Q: The target is a DUF5076 domain-containing protein from Pseudomonadota.

Target sequence: MASPIEHNDQGEESLQALRLILAAWDEGEETGVAPEMMAYAALFTALSDLIDIYGEDAVASLARGLEQRVRHGEFTMMQTRQ

Starting binder: DEIYVDDGVDPEDVEIDYSNAKEVVDADGNTWIIVRQPHIDKNGNRVILFTVIKYDKNGNELSIQYYAIPEDEPRLAEYYHKLLIFLIKLP

The two are predicted to dock like this:
């Protein structure tokens, strides 16, 4: 029953979520929170919340794939002209 | 066919620039096209328009979605582009 993407709901809701997360980063910067601390806190809480939603096995499976995605630049934001 | 349209976008005004398309294949083997392009919405506002199209394995369009981000939020647009790709690739 799970579509990999509920295209209408995921697209609109993901943009709303992204706006909230980026606003939190902006507030952390404005109040002097180190960006690396914001990143570690975000990572920890994201993994914890996903485990609560999907269970450890699903999150471990996601995590197992992340090394190669990082090495391939999926999360690298240094250039925008590509 | 499913369609989503941001309130400020009129699809008839959109000329999709496929030369800027990003192609992504999802876990089911369906192809997604993401096009990011500048656009002026129905209210005259400058936006960054994301057109997201899903195709089945035979090339038939299954859905099309239009999302607009204000032009003055380029950081949001760049993160959104990457987030869309990430979500499409989820198993």
């Amino acid at each position: 029953m799970a579509s990999p993407i509920e295209h209408n709901d995921q697209g609109e809701e993901s943009l709303q979520a992204l706006r909230l997360i980026l606003a939190a980063w902006d507030e952390g910067e404005e109040t002097g929170v180190a960006p690396e601390m914001m990143a570690y806190a975000a990572l920890f809480t994201a993994l914890s919340d996903l485990i609560d939603i999907y269970g450890e096995d699903a999150v471990a499976s996601l995590a197992r794939g992340l090394e190669q995605r990082v090495r391939h630049g999926e999360f690298t934001m240094m250039q925008t002209r590509q | 066919d499913e369609i989503y349209v941001d309130d400020g976008v009129d699809p008839e005004d959109v000329e999709i620039d496929y030369s800027n398309a990003k192609e992504v294949v999802d876990a089911d083997g369906n192809t997604w096209i993401i096009v990011r392009q500048p656009h002026i919405d129905k209210n005259g506002n400058r936006v960054i328009l994301f057109t997201v199209i899903k195709y089945d394995k035979n090339g038939n369009e299954l859905s099309i979605q239009y999302y607009a981000i204000p032009e003055d939020e380029p950081r949001l647009a760049e993160y959104y582009h990457k987030l869309l790709i990430f979500l499409i690739k989820l198993p």

All structures and binding changes here are computed predictions, not observations.

The first step changes the binder's Asp28 to Phe and Leu90 to Asp. Both sit in loops, Asp28 without a lasting target contact and Leu90 against target Leu62. What is the expected affinity change?

A: A decrease. Phe28 finds no partner, and Asp90 trades Leu62 for a salt bridge with target Arg69. The charge pair may not repay the lost hydrophobic contact. The starting binder remains the best design so far.

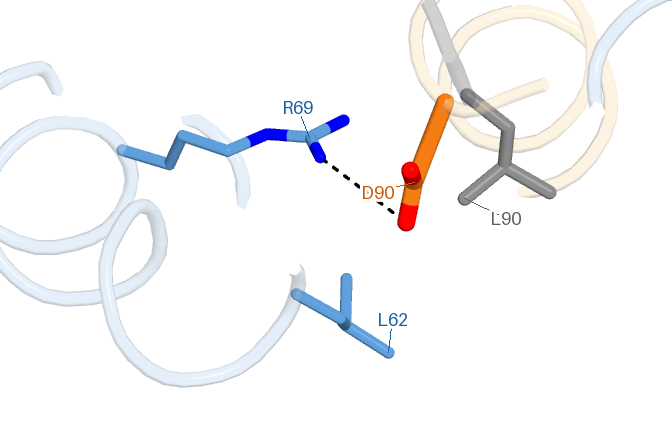
Leu90 to Asp beside target Leu62 and Arg69, with the old side chain gray, the new one orange and target residues blue. The close-ups each come from a single predicted structure, whose polar contacts are dashed; a bond that most other predictions lack is treated as absent in the text.

Q: Gln65, in the binder's fifth strand, grazes target Asn8, while Lys82, in its helix, rests on target Met77. Would Gln65 to Asn with Lys82 to Asp make the binder better?

A: Probably not; predicted binding looks unchanged, so neither is kept. Asn65 still grazes Asn8. The binder shifts, Asp82 only brushes Met77, and binder Glu78 loses it, suggesting these contacts have some slack.

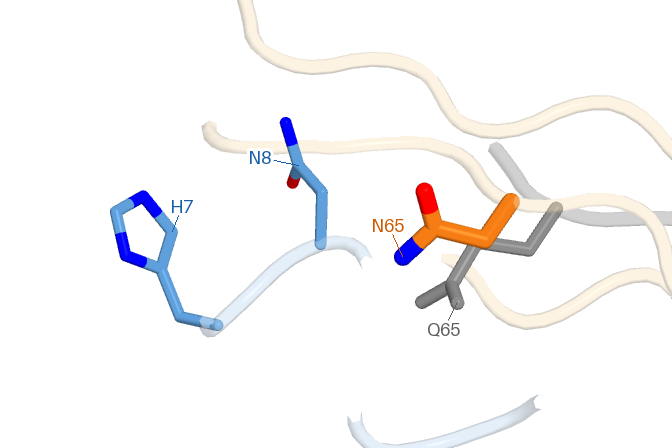
Gln65 to Asn, with target His7 and Asn8.

Q: In the helix, Arg75 touches target Leu22 and pairs with Asp26, while Leu76 nestles among target Leu15, Leu18, Arg19 and Leu22. Would Arg75 to Lys with Leu76 to Met hurt the grip?

A: Yes, they are predicted to weaken it, and are dropped. Lys75 keeps the charge but holds neither partner, and Met76 loses Leu15. A new salt bridge between binder Lys54 and target Glu6 apparently cannot compensate.

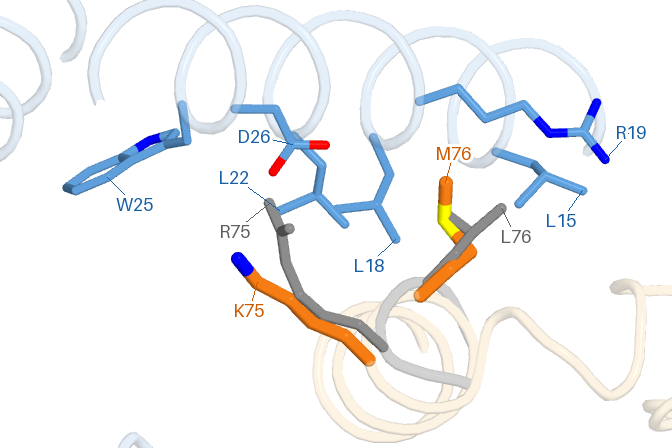
Arg75 to Lys and Leu76 to Met, with target Leu15, Leu18, Arg19, Leu22 and Asp26.

Q: Tyr67, in the fifth strand, lies against target Gly11 and Glu12, and the loop residue Glu73 pairs with target Arg19. What would you expect from Tyr67 to Ala with Glu73 to Arg?

A: Expect weaker binding, so neither stays. Ala67 only skims target Leu15, Arg73 loses the salt bridge, and the binder moves, taking its Leu83 off target Leu18. Removing a broad ring and putting positive charge near an arginine could both cost binding.

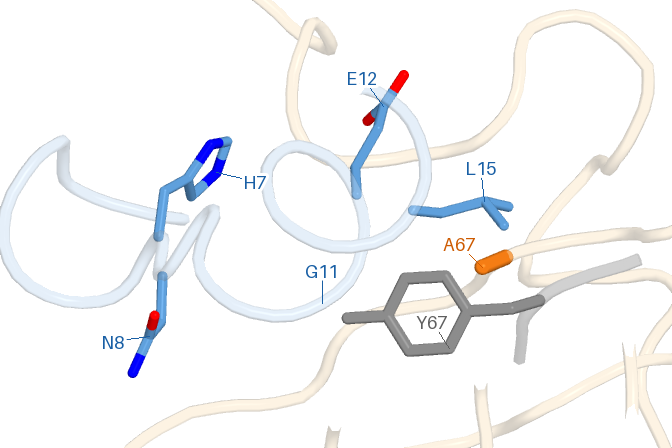
Tyr67 to Ala, with target Gly11, Glu12 and Leu15.

Q: Next come Leu76 to Phe, among the target's leucines, and Phe86 to Tyr, where the binder helix meets target Arg69 and Phe75. What is the expected affinity change?

A: A large decrease, and both are discarded. The variant cannot be placed reliably, so its contacts are unknown. A rigid ring at 76 may crowd a space that suits leucine.

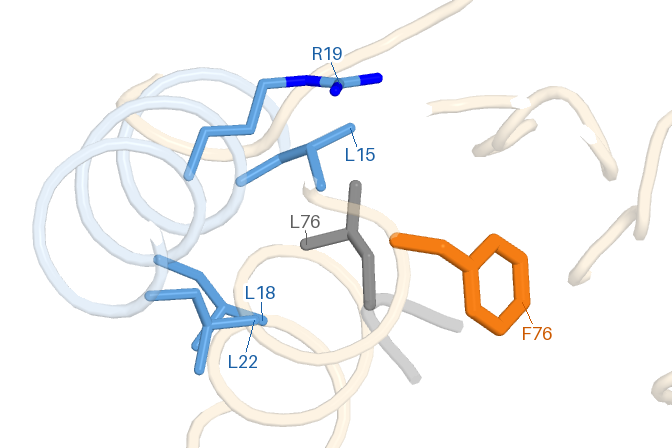
Leu76 to Phe laid onto the earlier design's pose, with target Leu15, Leu18, Arg19 and Leu22.

Q: Would Phe86 to Tyr make the binder better alongside Lys82 to Glu, at the contact with target Met77?

A: Probably not; predicted binding looks worse, and neither is kept. Both new residues retain the old partners, so contacts don't explain it. The milder loss hints that Phe76 contributed to the previous result.

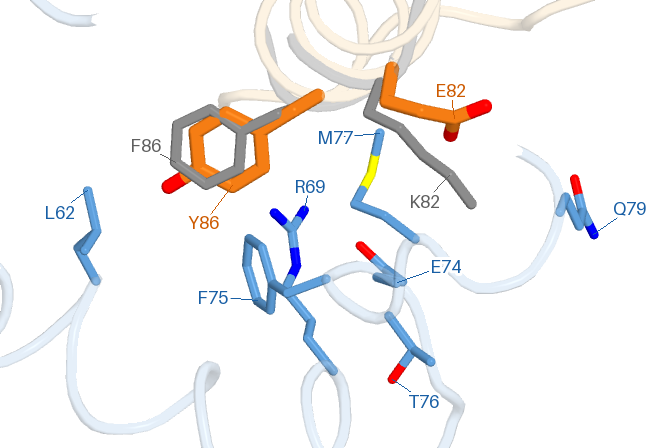
Phe86 to Tyr and Lys82 to Glu, with target Arg69, Phe75 and Met77.

Q: Would Tyr67 to Phe, beside target Gly11 and Glu12, hurt the grip together with Glu78 to Tyr, where the helix touches target Met77?

A: Yes, predicted binding falls sharply, and both are dropped. No dependable bound arrangement emerges. Tyr67's hydroxyl may matter, or a ring at 78 may not fit; this pair cannot separate the two.

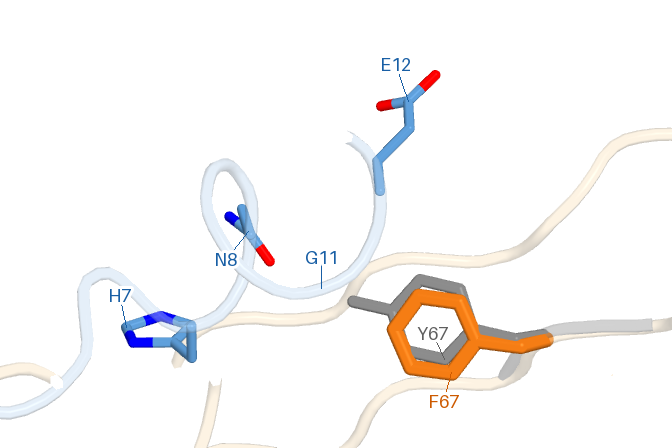
Tyr67 to Phe laid onto the earlier design's pose, with target His7, Asn8, Gly11 and Glu12.

Q: In the fifth strand, Gln65 grazes target Asn8 and Ile69 leans on target Leu15. What would you expect from Gln65 to Ser with Ile69 to Tyr?

A: Expect much weaker binding, with no trustworthy placement, so neither stays. Since shortening Gln65 was tolerated earlier, the likelier cause is a tyrosine too bulky for the space beside Leu15.

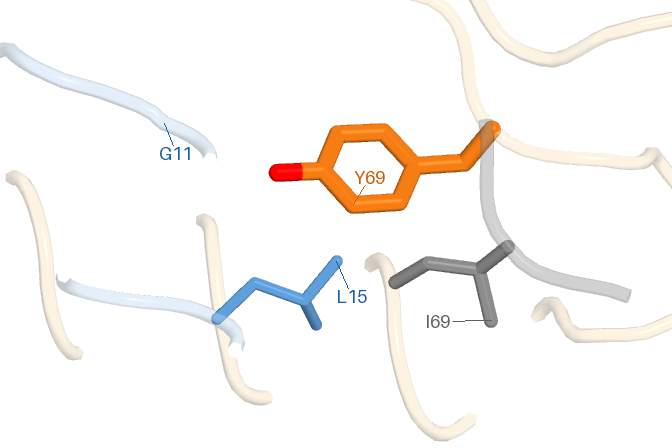
Ile69 to Tyr, with target Gly11 and Leu15.

Q: Glu73 pairs with target Arg19, and the helix residue Leu83 touches target Ser14 and Leu18. What is the expected affinity change for Glu73 to Pro with Leu83 to Val?

A: A large decrease, and both are discarded. The binding arrangement is too uncertain to read. Proline cannot form the salt bridge and restricts the backbone, while valine is shorter than leucine and less suited to helices; either could matter.

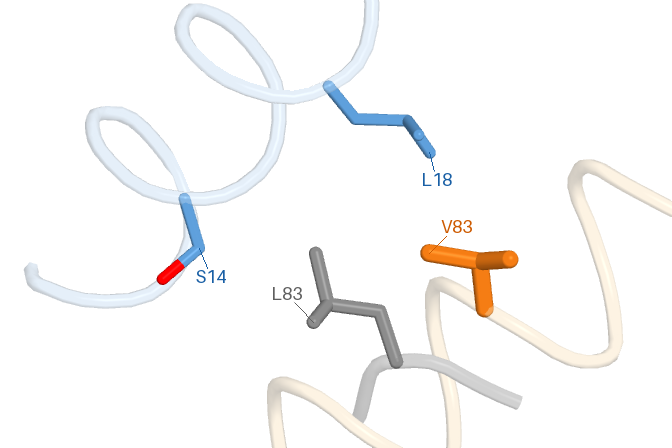
Leu83 to Val, with target Ser14 and Leu18.

Q: Would Leu83 to Asp, at that same spot, make the binder better with Ile88 to Tyr, a helix position without a lasting target contact?

A: Probably not; the prediction is worse, so neither is kept. Asp83 hydrogen-bonds to target Ser14 but loses Leu18. Tyr88 reaches target Gln10, and binder Tyr80 gains Ser14. These gains probably cannot offset putting a charge in a hydrophobic patch.

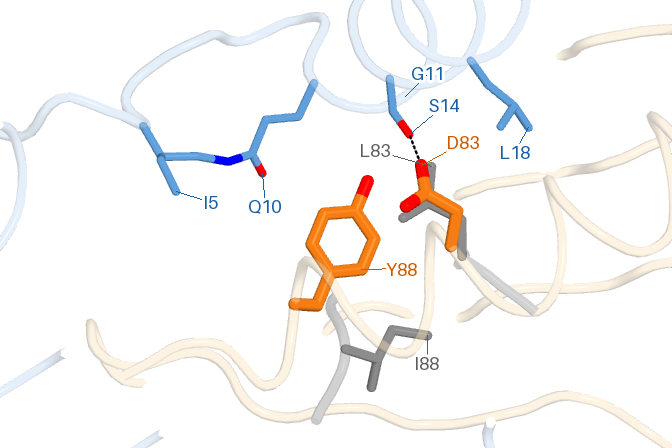
Leu83 to Asp and Ile88 to Tyr, with target Gln10, Ser14 and Leu18.

Q: Arg75 holds target Leu22 and Asp26, and Tyr79, a helical turn away, covers target Leu18, Leu22 and Met77. Would Arg75 to Glu with Tyr79 to Arg hurt the grip?

A: Yes, weaker binding is predicted, and both are dropped. The binder repositions, its Tyr80 meeting target Ser14. Glu75 loses both partners, plausibly repelled by Asp26, and Arg79 misses Leu18, perhaps for want of the ring's broad face.

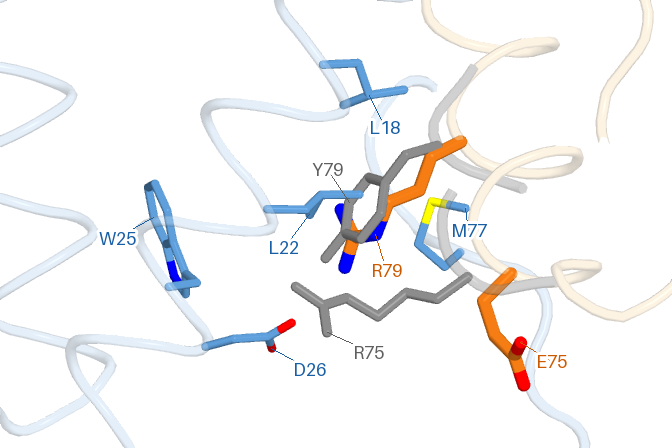
Arg75 to Glu and Tyr79 to Arg, with target Leu18, Leu22, Asp26 and Met77.

Q: What would you expect from Arg75 to Trp, by target Leu22 and Asp26, with Leu83 to Trp, by target Ser14 and Leu18?

A: Expect weaker binding; neither stays. Trp75 touches target Leu22, Gln79 and Arg81 but forfeits the salt bridge. Trp83 keeps Leu18 and hydrogen-bonds to Ser14's backbone. Meanwhile, binder Tyr67 loses target Glu12, Leu76 loses Leu15, and Tyr80 loses its hydrogen bond to Gly11. The large rings seem to unseat their neighbours.

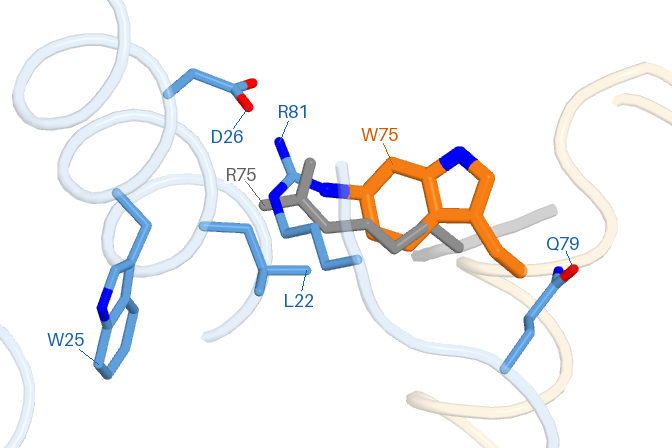
Arg75 to Trp, with target Leu22, Asp26, Gln79 and Arg81.

Q: Thr51, in the fourth strand, has no lasting target contact, and Gln65 grazes target Asn8. What is the expected affinity change for Thr51 to Ile with Gln65 to Gly?

A: An increase, making this the best design so far, with both changes carried forward. Ile51 stays off the target and Gly65 still only grazes Asn8, but binder Ser63 and Tyr67 now hydrogen-bond to Asn8. Glycine may make room for that target loop, or isoleucine may steady the binder's sheet; neither is isolated.

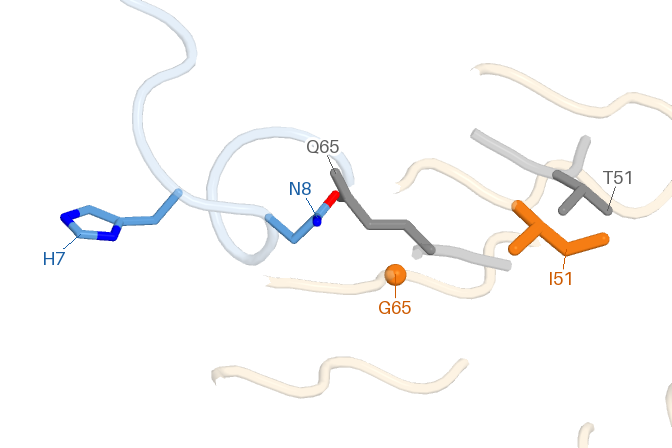
Gln65 to Gly and Thr51 to Ile, with target His7 and Asn8.

Q: Tyr80, in the helix, hydrogen-bonds to target Gly11's backbone and lies against Leu15 and Leu18. Would Tyr80 to Ala make that design better, together with Glu73 to Arg opposite target Arg19?

A: Probably not; predicted binding looks worse, so neither is kept. Ala80 loses the hydrogen bond and hardly reaches the leucines, Arg73 only brushes target Leu22, and binder Lys82 leaves target Met77. Binder Asp6 takes over Arg19, while Tyr67 and Leu76 add leucine contacts, apparently without making up for the losses.

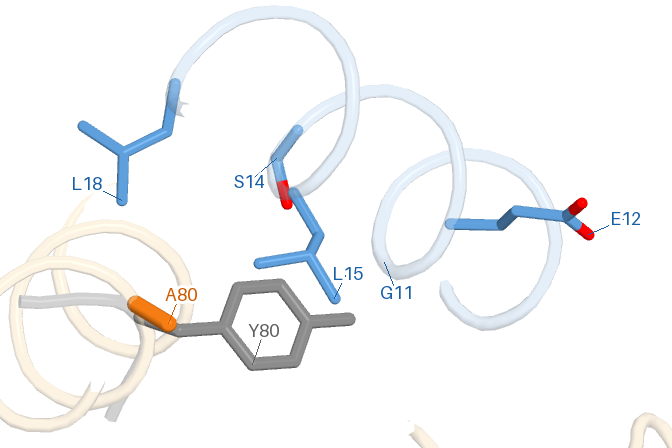
Tyr80 to Ala, with target Gly11, Leu15 and Leu18.

Q: Would Tyr80 to Leu, at that site, hurt the grip with Ser63 to Gln, where the fifth strand bonds to target Asn8?

A: Yes, it is predicted to weaken, and both are dropped. Leu80 touches target Ser14, Leu15 and Leu18 but cannot bond to Gly11. Gln63 just skims target Asp9, the binder shifts, and its Tyr67 loses its bonds to Asn8. Hydrophobic contact alone seems insufficient.

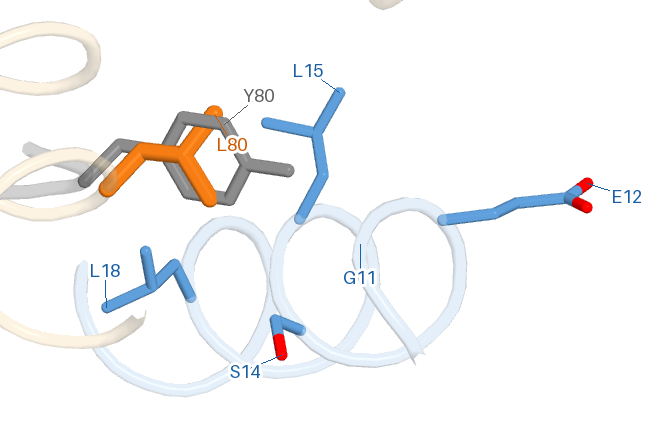
Tyr80 to Leu, with target Gly11, Ser14, Leu15 and Leu18.

Q: What would you expect from Tyr80 to Leu paired instead with Tyr4 to Phe, in the first strand, which now rests on target Asn8 and Asp9?

A: Expect weaker binding, so neither stays. Phe4 keeps both contacts, while Leu80 touches target Ser14 and Leu18 but loses Leu15 and the Gly11 bond. That points toward position 80, without proving it.

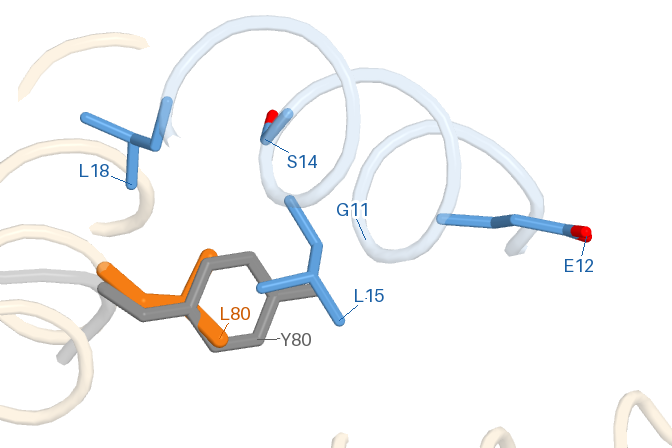
Tyr80 to Leu, with target Gly11, Glu12, Ser14, Leu15 and Leu18.

Q: Tyr67 now bonds to target Asn8 and covers Gly11 and Glu12. What is the expected affinity change for Tyr67 to Asn with Tyr80 to Lys, by target Gly11, Leu15 and Leu18?

A: A large decrease, and both are discarded. Asn67 only brushes Gly11 and Glu12. Lys80 keeps the Gly11 bond but loses the leucines. Binder Ser63 and Leu83 lose target Asn8 and Ser14, Tyr4 meets target His7, and Asp6 nears the like-charged target Glu12. Position 80 apparently needs both a hydrogen-bond donor and a hydrophobic face, which tyrosine combines.

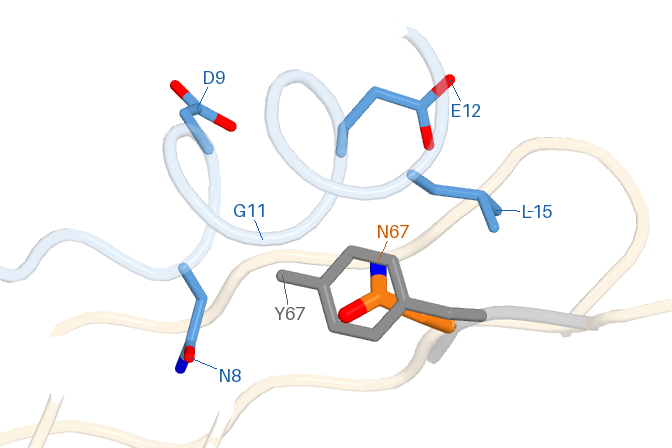
Tyr67 to Asn, with target Asn8, Gly11 and Glu12.

Q: Tyr4 rests on target Asn8 and Asp9, and Ile64, in the fifth strand, grazes Asn8. Would Tyr4 to Trp with Ile64 to Val make the binder better?

A: Probably not; predicted binding looks unchanged, so neither is kept. Trp4 touches target Asp9 and Glu12, Val64 loses contact, and binder Asp6 approaches Glu12. This edge seems to accommodate another aromatic ring.

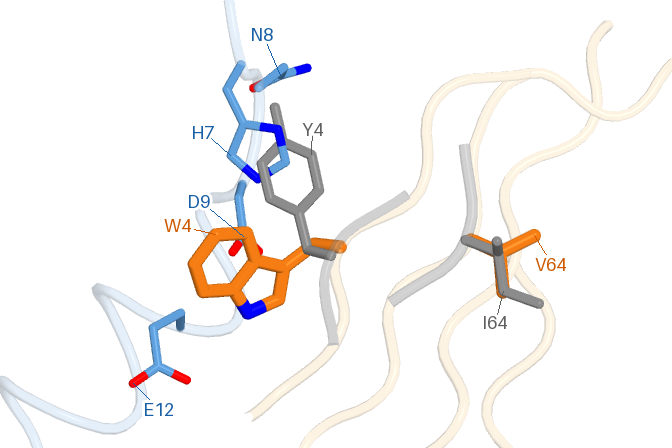
Tyr4 to Trp and Ile64 to Val, with target Asn8, Asp9 and Glu12.

Q: Asp1, at the binder's tip, has no lasting target contact, and Glu2, in the first strand, hydrogen-bonds to target His7. Would Asp1 to Ser with Glu2 to Lys hurt the grip?

A: No, they are predicted to improve it, and both are kept. Ser1 stays free and Lys2 only skims target Ile5. Binder Ser63 loses target Asn8, Tyr67 gives up Asn8's backbone and bonds to Asp9, and Leu90 regains target Leu62. These trades don't clearly explain the gain; less negative charge near the target's acidic opening stretch may help.

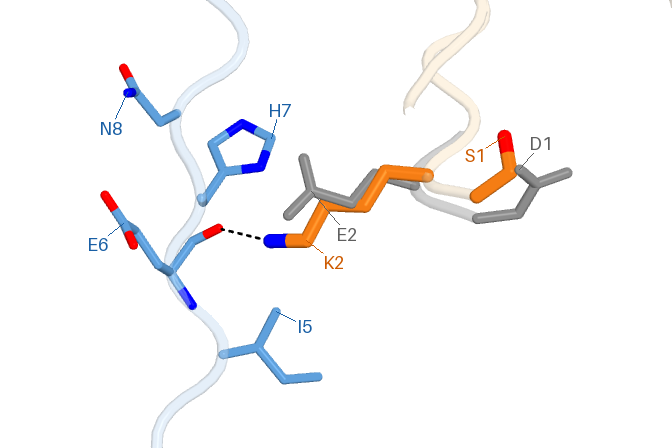
Asp1 to Ser and Glu2 to Lys, with target Ile5, Glu6, His7 and Asn8.

Q: Which design is best overall?

A: This one, combining Asp1 to Ser, Glu2 to Lys, Thr51 to Ile and Gln65 to Gly. It is predicted to bind far better than the start, with a confidently modelled interface.

Final binder: SKIYVDDGVDPEDVEIDYSNAKEVVDADGNTWIIVRQPHIDKNGNRVILFIVIKYDKNGNELSIGYYAIPEDEPRLAEYYHKLLIFLIKLP

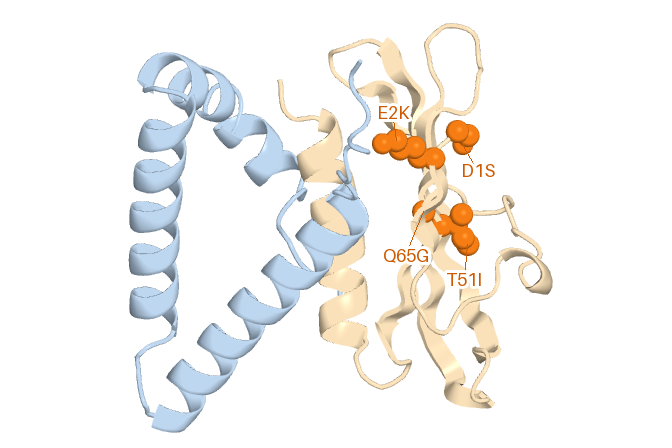
The whole final complex, target pale blue and binder pale orange, with side chains that differ from the start as orange spheres.

Q: What does this target want from a binder?

A: The predictions favor a hydrophobic face against target Leu15, Leu18 and Leu22, supplied by binder Ile69, Leu76, Tyr79, Tyr80 and Leu83. They favor tyrosines at 67 and 80, whose rings cover the target while their hydroxyls can bond to Asp9 and Gly11. Around these, binder Glu73 and Arg75 complement target Arg19 and Asp26, Phe86 meets Arg69 and Phe75, and Leu90 meets Leu62. Binder positions 4 and 82 look more flexible in what they accept.

Since changes came in pairs, individual causes remain inferences. Still, the predictions argue against bulky rings at 69, 76 or 83, charges in the hydrophobic face, and reversing the charge at 73 or 75. Both predicted gains left that core intact and came from pairs that shrank position 65 or removed negative charge from the binder's tip.